Side-chain swaps in a minibinder against an AraC/XylS-type protein

The target was an HTH araC/xylS-type domain-containing protein from Eubacteriales.

Target sequence: MVLDFADRMSRIRQGEKPTQLTISVSNYVRRHISEKISVEDIAKELFMSRPYLSAKFSHEAGMSLTDFILKQKTEEAKRLLRYSDKSAAAISSYLGFSSQSHFSRVFRKYSGKTPAEYRDKYQR

Starting binder, 65 residues: MSLAEEFVEAMRAFVREPSGDGRISPEELARLFRAVLEDLLSEVEDPEERADLRAAMERIAREYQ

A model of the two together, with the target as the first chain:
Amino acid sequence: MVLDFADRMSRIRQGEKPTQLTISVSNYVRRHISEKISVEDIAKELFMSRPYLSAKFSHEAGMSLTDFILKQKTEEAKRLLRYSDKSAAAISSYLGFSSQSHFSRVFRKYSGKTPAEYRDKYQR
Amino acid sequence: MSLAEEFVEAMRAFVREPSGDGRISPEELARLFRAVLEDLLSEVEDPEERADLRAAMERIAREYQ
Repeated sequence: MVLDFADRMSRIRQGEKPTQLTISVSNYVRRHISEKISVEDIAKELFMSRPYLSAKFSHEAGMSLTDFILKQKTEEAKRLLRYSDKSAAAISSYLGFSSQSHFSRVFRKYSGKTPAEYRDKYQR
Repeated sequence: MSLAEEFVEAMRAFVREPSGDGRISPEELARLFRAVLEDLLSEVEDPEERADLRAAMERIAREYQ
């Protein structure tokens, strides 16, 4: 059975139920996965100041909002590397990264492999 | 209000809030403040604004050492 989003958040954070804030942030990131996602835009969506949103999310989710965003984009990149023939450049552009080199560094940070290494091992 | 002033005010408000378990260790609070600074700096390019944020972080960190 494919884990739903709430289950994935719970497994990241000690198995506790996700808070309403983490659900709202997660939904926003999913809806906007192909865009550059800013803390400012999320804060406006949720009627919170940027610093307060960042503090509350970090406390409740156990990781910074920036780390969470990049981790979610990395998971989407993994799916594209496994199930499509899109180039690393195309994936980088699709996910709203400013450059392929930035995308590659982020992908390695959160997956442990370069995009090429990941595709070579897991494609299909 | 500047982003640095917003940062200080938001951190004070967050610490005063009784939500959650009601107590955050100084070590956890320091990690939280650094995570917030990282998030804000990811969106600020102006060198003076960045310096103001770092100074504000140092100020709030001393307040809750």

The structures and binding effects described here, however plausible, were computed and not measured.

Following E6F, A35M and L40I, predicted binding fell far below that of the starting binder, which remained the working design. In the binder's second helix, L40 had rested against target R50 and P51, while A35 only grazed target S54, S58 and S64. E6, in the first helix, had skimmed target S49 and P51. Added bulk or altered branching may have disturbed the fit, but the candidate had no reliable pose to inspect.

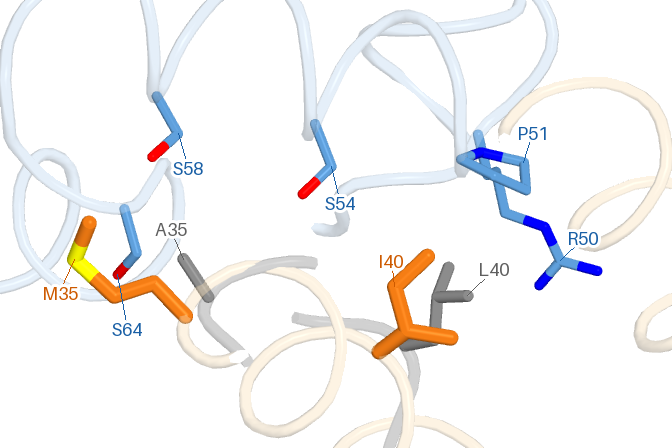
L40I and A35M overlaid on the earlier pose, with old side chains gray, new ones orange, and target R50, P51, S54, S58 and S64 blue. Here and below, any dashes link polar atoms that lie close in one sampled model; the text counts only contacts that most of the models share.

For V36I with E43T, the model expected binding to fall steeply. Both positions lay in the second helix. Binder V36 had nestled against target P51, S54 and A55. Binder E43 had lain against target S38 and V39, hydrogen-bonded to the backbone of V39 and E40, and formed a salt bridge with R50. Threonine lacks glutamate's reach and charge, a plausible reason that no convincing complex emerged.

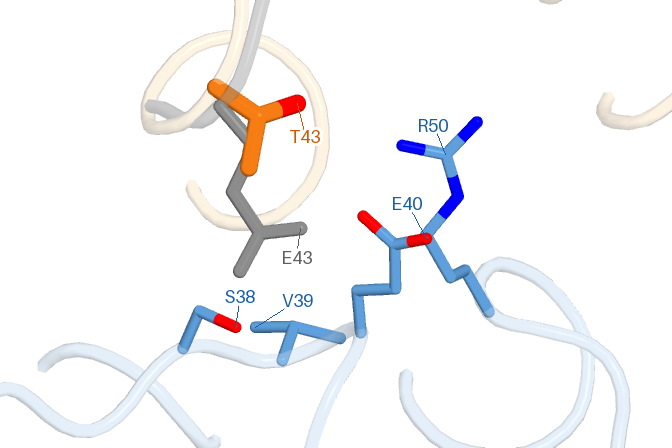
E43T beside target S38, V39, E40 and R50.

When D39Y and E43M went into the binder, predicted affinity dropped sharply, and the binding mode became uncertain. Binder D39, about a helical turn before E43, had hydrogen-bonded to target S54 and T66 and to the backbone of L65 and T66. Carboxylates accept such bonds well, and this candidate gave up both acids for greasier side chains.

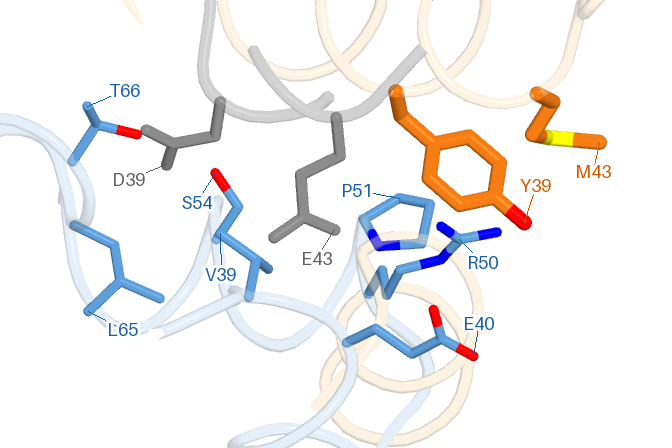
D39Y and E43M overlaid on the earlier pose, near target V39, E40, R50, S54, L65 and T66.

As for V36S with E43F, the binder ended up binding much worse in the model, without a dependable pose. Serine put a hydroxyl where valine had offered a nonpolar surface to target P51 and A55. Phenylalanine could replace neither the backbone hydrogen bonds nor the salt bridge to target R50. Either change could have been costly.

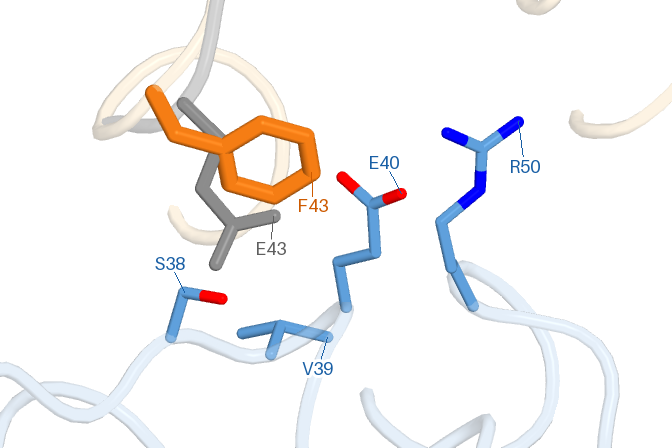
E43F beside target S38, V39, E40 and R50.

Against the working design, the candidate with E6Y, A10N and L32F lost heavily on predicted affinity. In the binder, first-helix A10 had sat against target P51 and Y52, and second-helix L32 against target A55, S58 and H59. All three swaps added bulk, so crowding was a possible cause, though no trustworthy structure confirmed it.

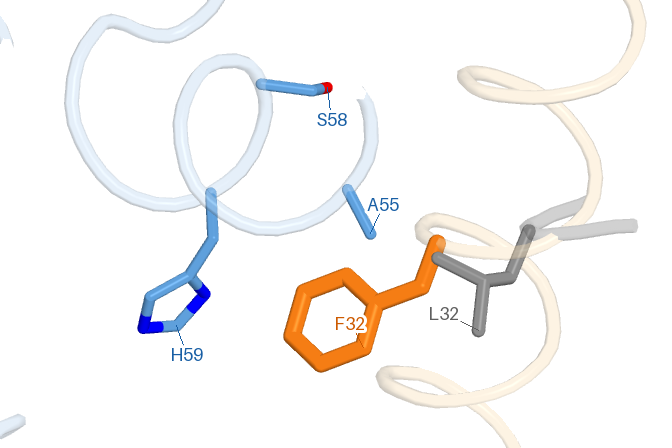
L32F beside target A55, S58 and H59.

The predicted effect of V36F with E43P was a large loss of binding, with no settled pose. An aromatic ring was probably hard to accommodate where binder V36 had met the target helix around S54 and A55. Proline removed the acid at binder position 43, and it also tends to disrupt helices.

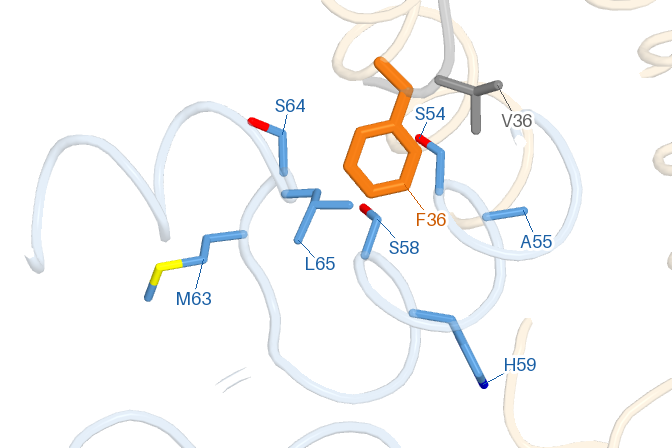
V36F overlaid on the earlier pose, near target S54, A55, S58, H59 and L65.

Following E17Y and D39S, predicted binding was greatly reduced, and the model could not place the binder with confidence. Binder E17, in the first helix, had hydrogen-bonded to target Y52. Serine at binder position 39 remained polar, but it was probably too short to span target S54 and T66 as aspartate had.

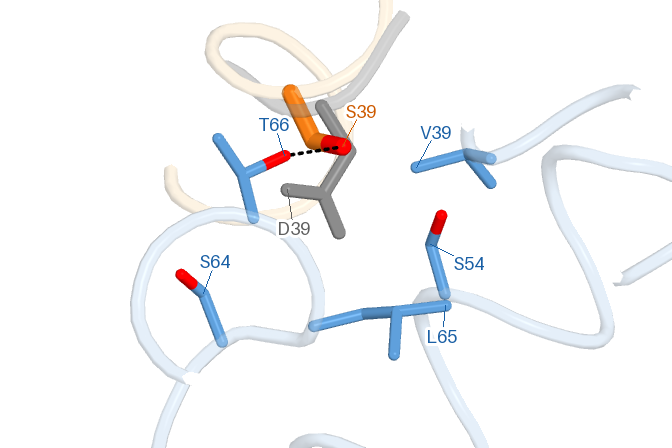
D39S beside target V39, S54, S64, L65 and T66.

For L3I with F14Y, the model expected binding to fall. Both swaps lay in the first helix. Binder L3 had leaned on target R50 and P51, whereas isoleucine merely brushed R50. Binder Y14 kept phenylalanine's contacts with target Y52, A55, K56 and H59 and added a hydrogen bond to H59. That bond did not rescue the candidate, perhaps because packing was lost at position 3 or because the hydroxyl had to shed water.

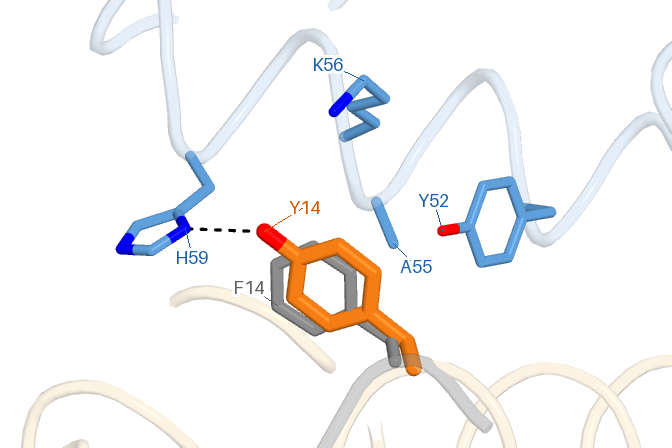
F14Y beside target Y52, A55, K56 and H59.

When M11E, F14Y and V36F were combined, predicted affinity fell a long way, and no credible pose remained. Binder M11, in the first helix, had covered target P51 and A55, which offer a carboxylate no charged partner. Burying glutamate there was probably unfavorable, although both accompanying swaps had already appeared in losing candidates.

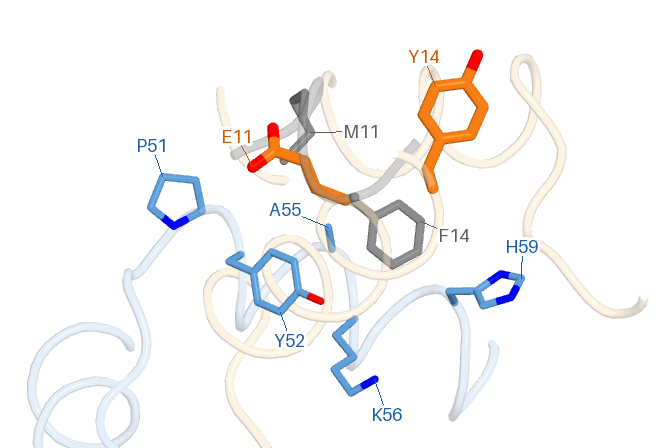
M11E and F14Y overlaid on the earlier pose, near target P51, Y52, A55, K56 and H59.

As for R23K, L32N and V36A, the binder ended up with better predicted binding, and this candidate became the working design. Binder N32 kept leucine's contacts with target A55, S58 and H59, while its amide added hydrogen bonds to S58 and the H59 backbone. The smaller binder A36 still touched target P51, S54 and A55, and may have let the helices settle together more comfortably. Loop position 23 made no lasting contact either way.

Elsewhere, binder A13 gained contact with target Y52, and binder E17 formed a salt bridge with target K56. Binder L3 drew away from target R50, and binder D39 from target L65. No single swap could be credited for the gain.

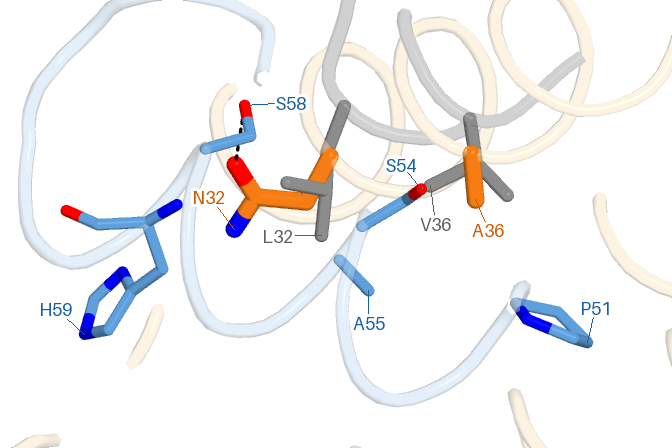
L32N and V36A beside target P51, S54, A55, S58 and H59.

Against this working design, the candidate with L3I and D39N lost badly on predicted affinity. The pose shifted. Binder N39 hydrogen-bonded to target S64 and T66, giving up aspartate's bonds to S54 and the T66 backbone. Binder I3, E6 and F7 picked up contacts, but binder A10 and M11 left target P51, and M11 also left target A55. Asparagine trades an accepting oxygen for a donating group, which may have upset the anchor, though L3I could also have contributed.

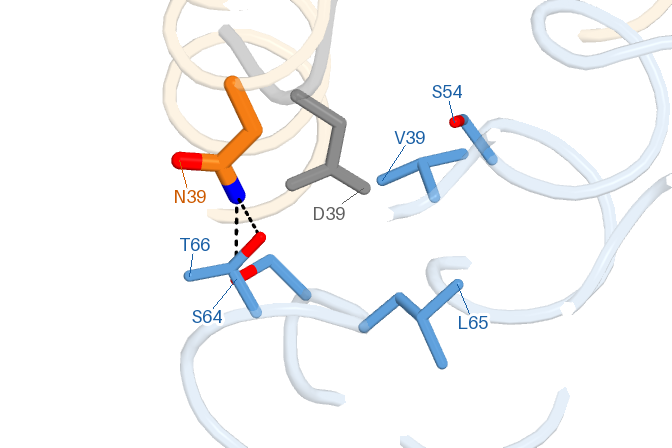
D39N beside target V39, S54, S64, L65 and T66.

The modelled effect of E17M with L40F was a severe weakening of binding, with the pose left in doubt. Methionine could not reproduce binder E17's hydrogen bond to target Y52 or its salt bridge with K56. The rigid ring at binder position 40 may also have fitted target R50 and P51 less well than leucine.

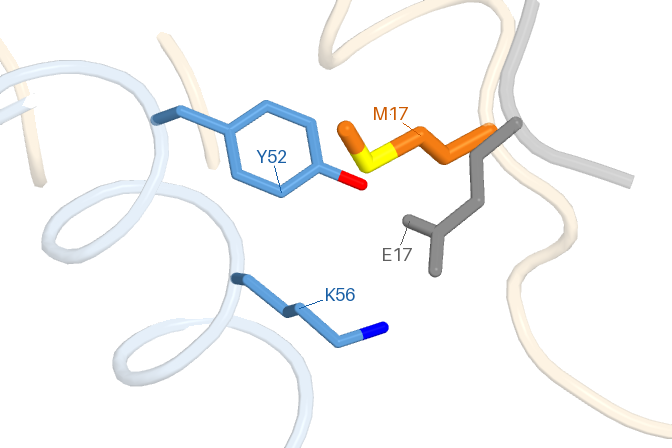
E17M overlaid on the earlier pose, near target Y52 and K56.

Following F14L and D39K, predicted binding was far weaker, and no reliable complex formed. Leucine offered less surface than binder F14 had spread across target Y52, A55, K56 and H59. Lysine put a long, positive hydrogen-bond donor where a compact acceptor had engaged target S54 and T66.

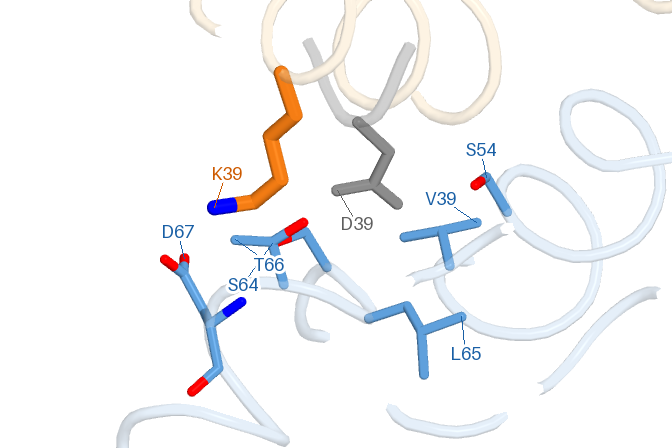
D39K overlaid on the earlier pose, near target V39, S54, T66 and D67.

For N32Q, S42H and E43V, the model expected a steep fall in binding and found no convincing pose. Glutamine kept binder N32's amide but moved it farther out, possibly past target S58 and H59. Histidine added bulk where second-helix S42 had only skirted target T66. Valine again removed the acid that had paired with target R50.

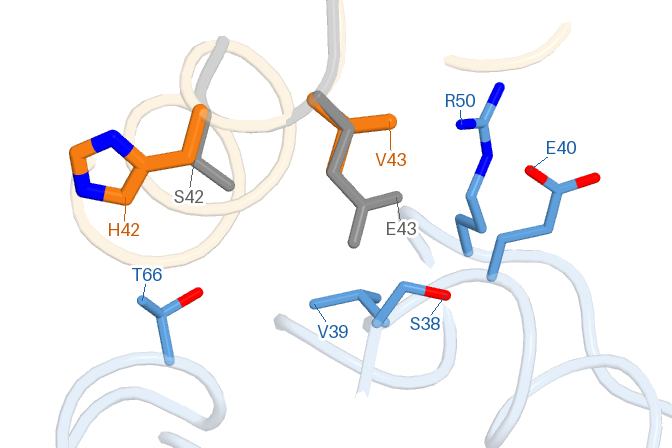
E43V and S42H overlaid on the earlier pose, near target S38, V39, E40, R50 and T66.

When P18E, K23R and N32L went in, predicted affinity held about level, and the swaps were not kept. Binder L32 still touched target S58 and H59 but lacked asparagine's hydrogen bonds, and binder E28 lost its own bond to H59. Binder E18 reached target Y52 and K56, which proline had not, taking over E17's salt bridge while approaching the like-charged target E60. Since two swaps reversed earlier ones, the tie hinted that V36A had mattered in the earlier gain, though E18 may have offset a loss.

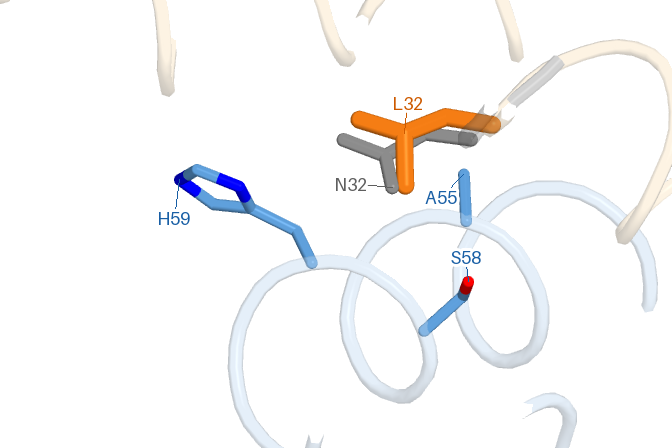
N32L beside target A55, S58 and H59.

As for I24V, E28A and E43R, the binder ended up far worse in predicted binding, with no dependable placement. Binder I24, in the loop, had touched target H59, and second-helix E28 had hydrogen-bonded to it. Both were shortened. Arginine at position 43 might have paired with target E40, but it also brought a positive charge toward target R50 and could not accept the backbone hydrogen bonds.

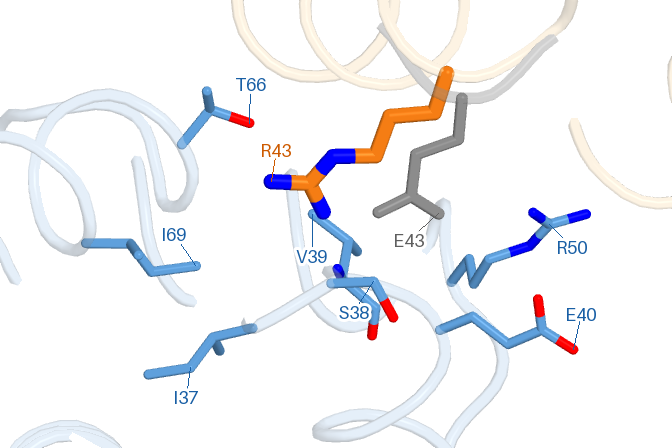
E43R overlaid on the earlier pose, near target S38, V39, E40, R50 and T66.

Against the working design, the candidate with A13L and P18A won on predicted affinity and took its place. Binder L13 touched target Y52 as alanine had, presumably covering more of the ring. Binder A18, like proline, made no persistent contact, but may have steadied the end of the first helix. Binder E17 now also lay against target Y52, though it lost its salt bridge with K56, and binder N32 lost contact with target A55. The swaps were not tested separately.

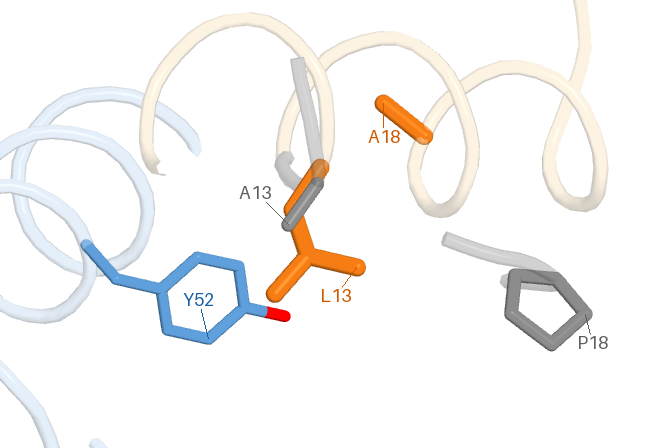
A13L and P18A shown with target Y52.

The predicted effect of V8I, R12E and D21E was close to neutral, so the working design stayed. Binder positions 8 and 12, in the first helix, had no regular contact with the target before or after, which probably explained why even a charge reversal was tolerated. Binder E21 just reached target K56 and H59, while binder I24 slipped off H59.

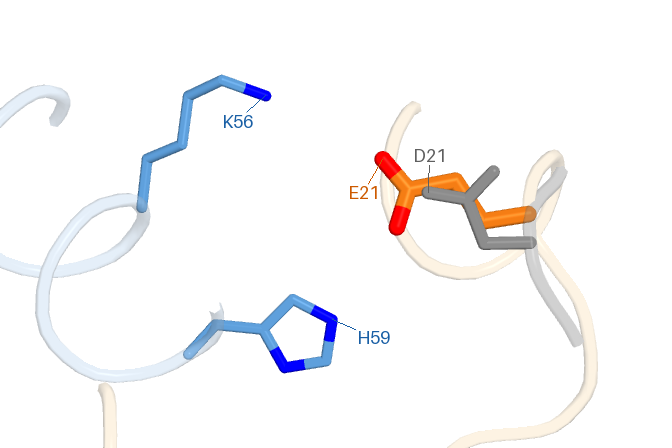
D21E beside target K56 and H59.

Following A10G, E45D and E58A, predicted binding was essentially unaltered, and the swaps were not adopted. Without its methyl group, binder position 10 only grazed target S49, P51 and Y52. Binder E6 and F7 met target P51, and E6 gained a salt bridge with target R50 as binder E43 lost its own. Binder A36 also left P51. These exchanges may have balanced out. Binder positions 45, in a loop, and 58, in the third helix, stayed clear of the target.

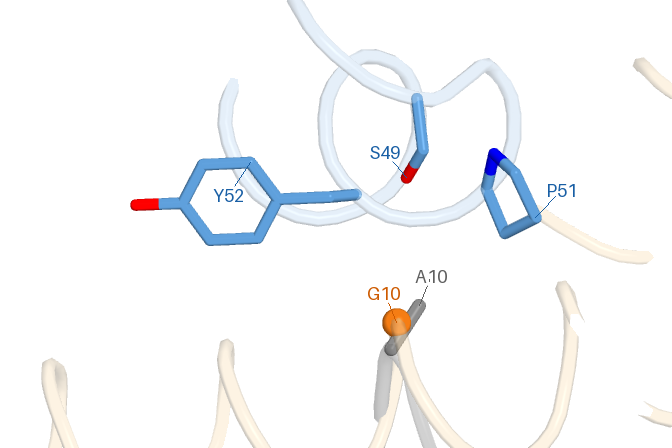
A10G beside target S49, P51 and Y52.

The best design overall carried A13L, P18A, R23K, L32N and V36A. It was predicted to bind better than the starting binder, with a confidently modelled interface.

Final sequence: MSLAEEFVEAMRLFVREASGDGKISPEELARNFRAALEDLLSEVEDPEERADLRAAMERIAREYQ

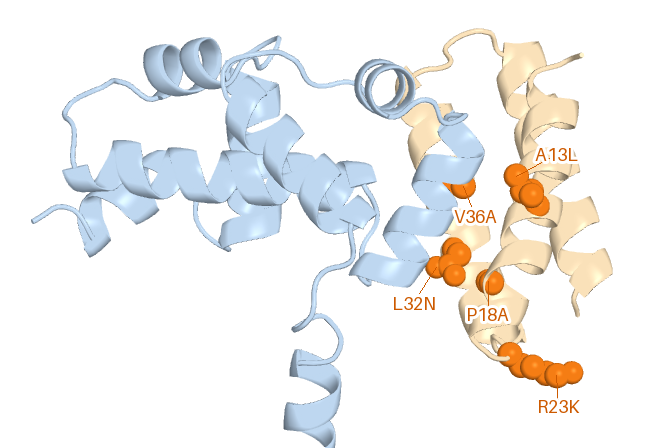
The whole final complex, with the target pale blue, the binder pale orange, and side chains that differ from the start as orange spheres.

The predictions favored a nonpolar surface against the target helix running from R50 to H59. Binder M11 and L40 covered target P51, L13 met Y52, and F14 spanned Y52, A55, K56 and H59. Small residues suited binder positions 10 and 36, with alanine at both and glycine tolerated at 10. Around the edge, binder E17 bonded to target Y52, while E28 and N32 engaged target H59 and S58, although leucine at 32 also appeared in a candidate that tied.

The most consistent preference was for two acids in the binder's second helix: D39 facing target S54 and T66, and E43 facing target R50 and the backbone of V39 and E40. Every candidate that replaced either was predicted to bind far worse, although each carried other swaps too. With the same caveat, the predictions argued against extra bulk at binder position 36, aromatic rings at 32 and 40, and a charge at 11.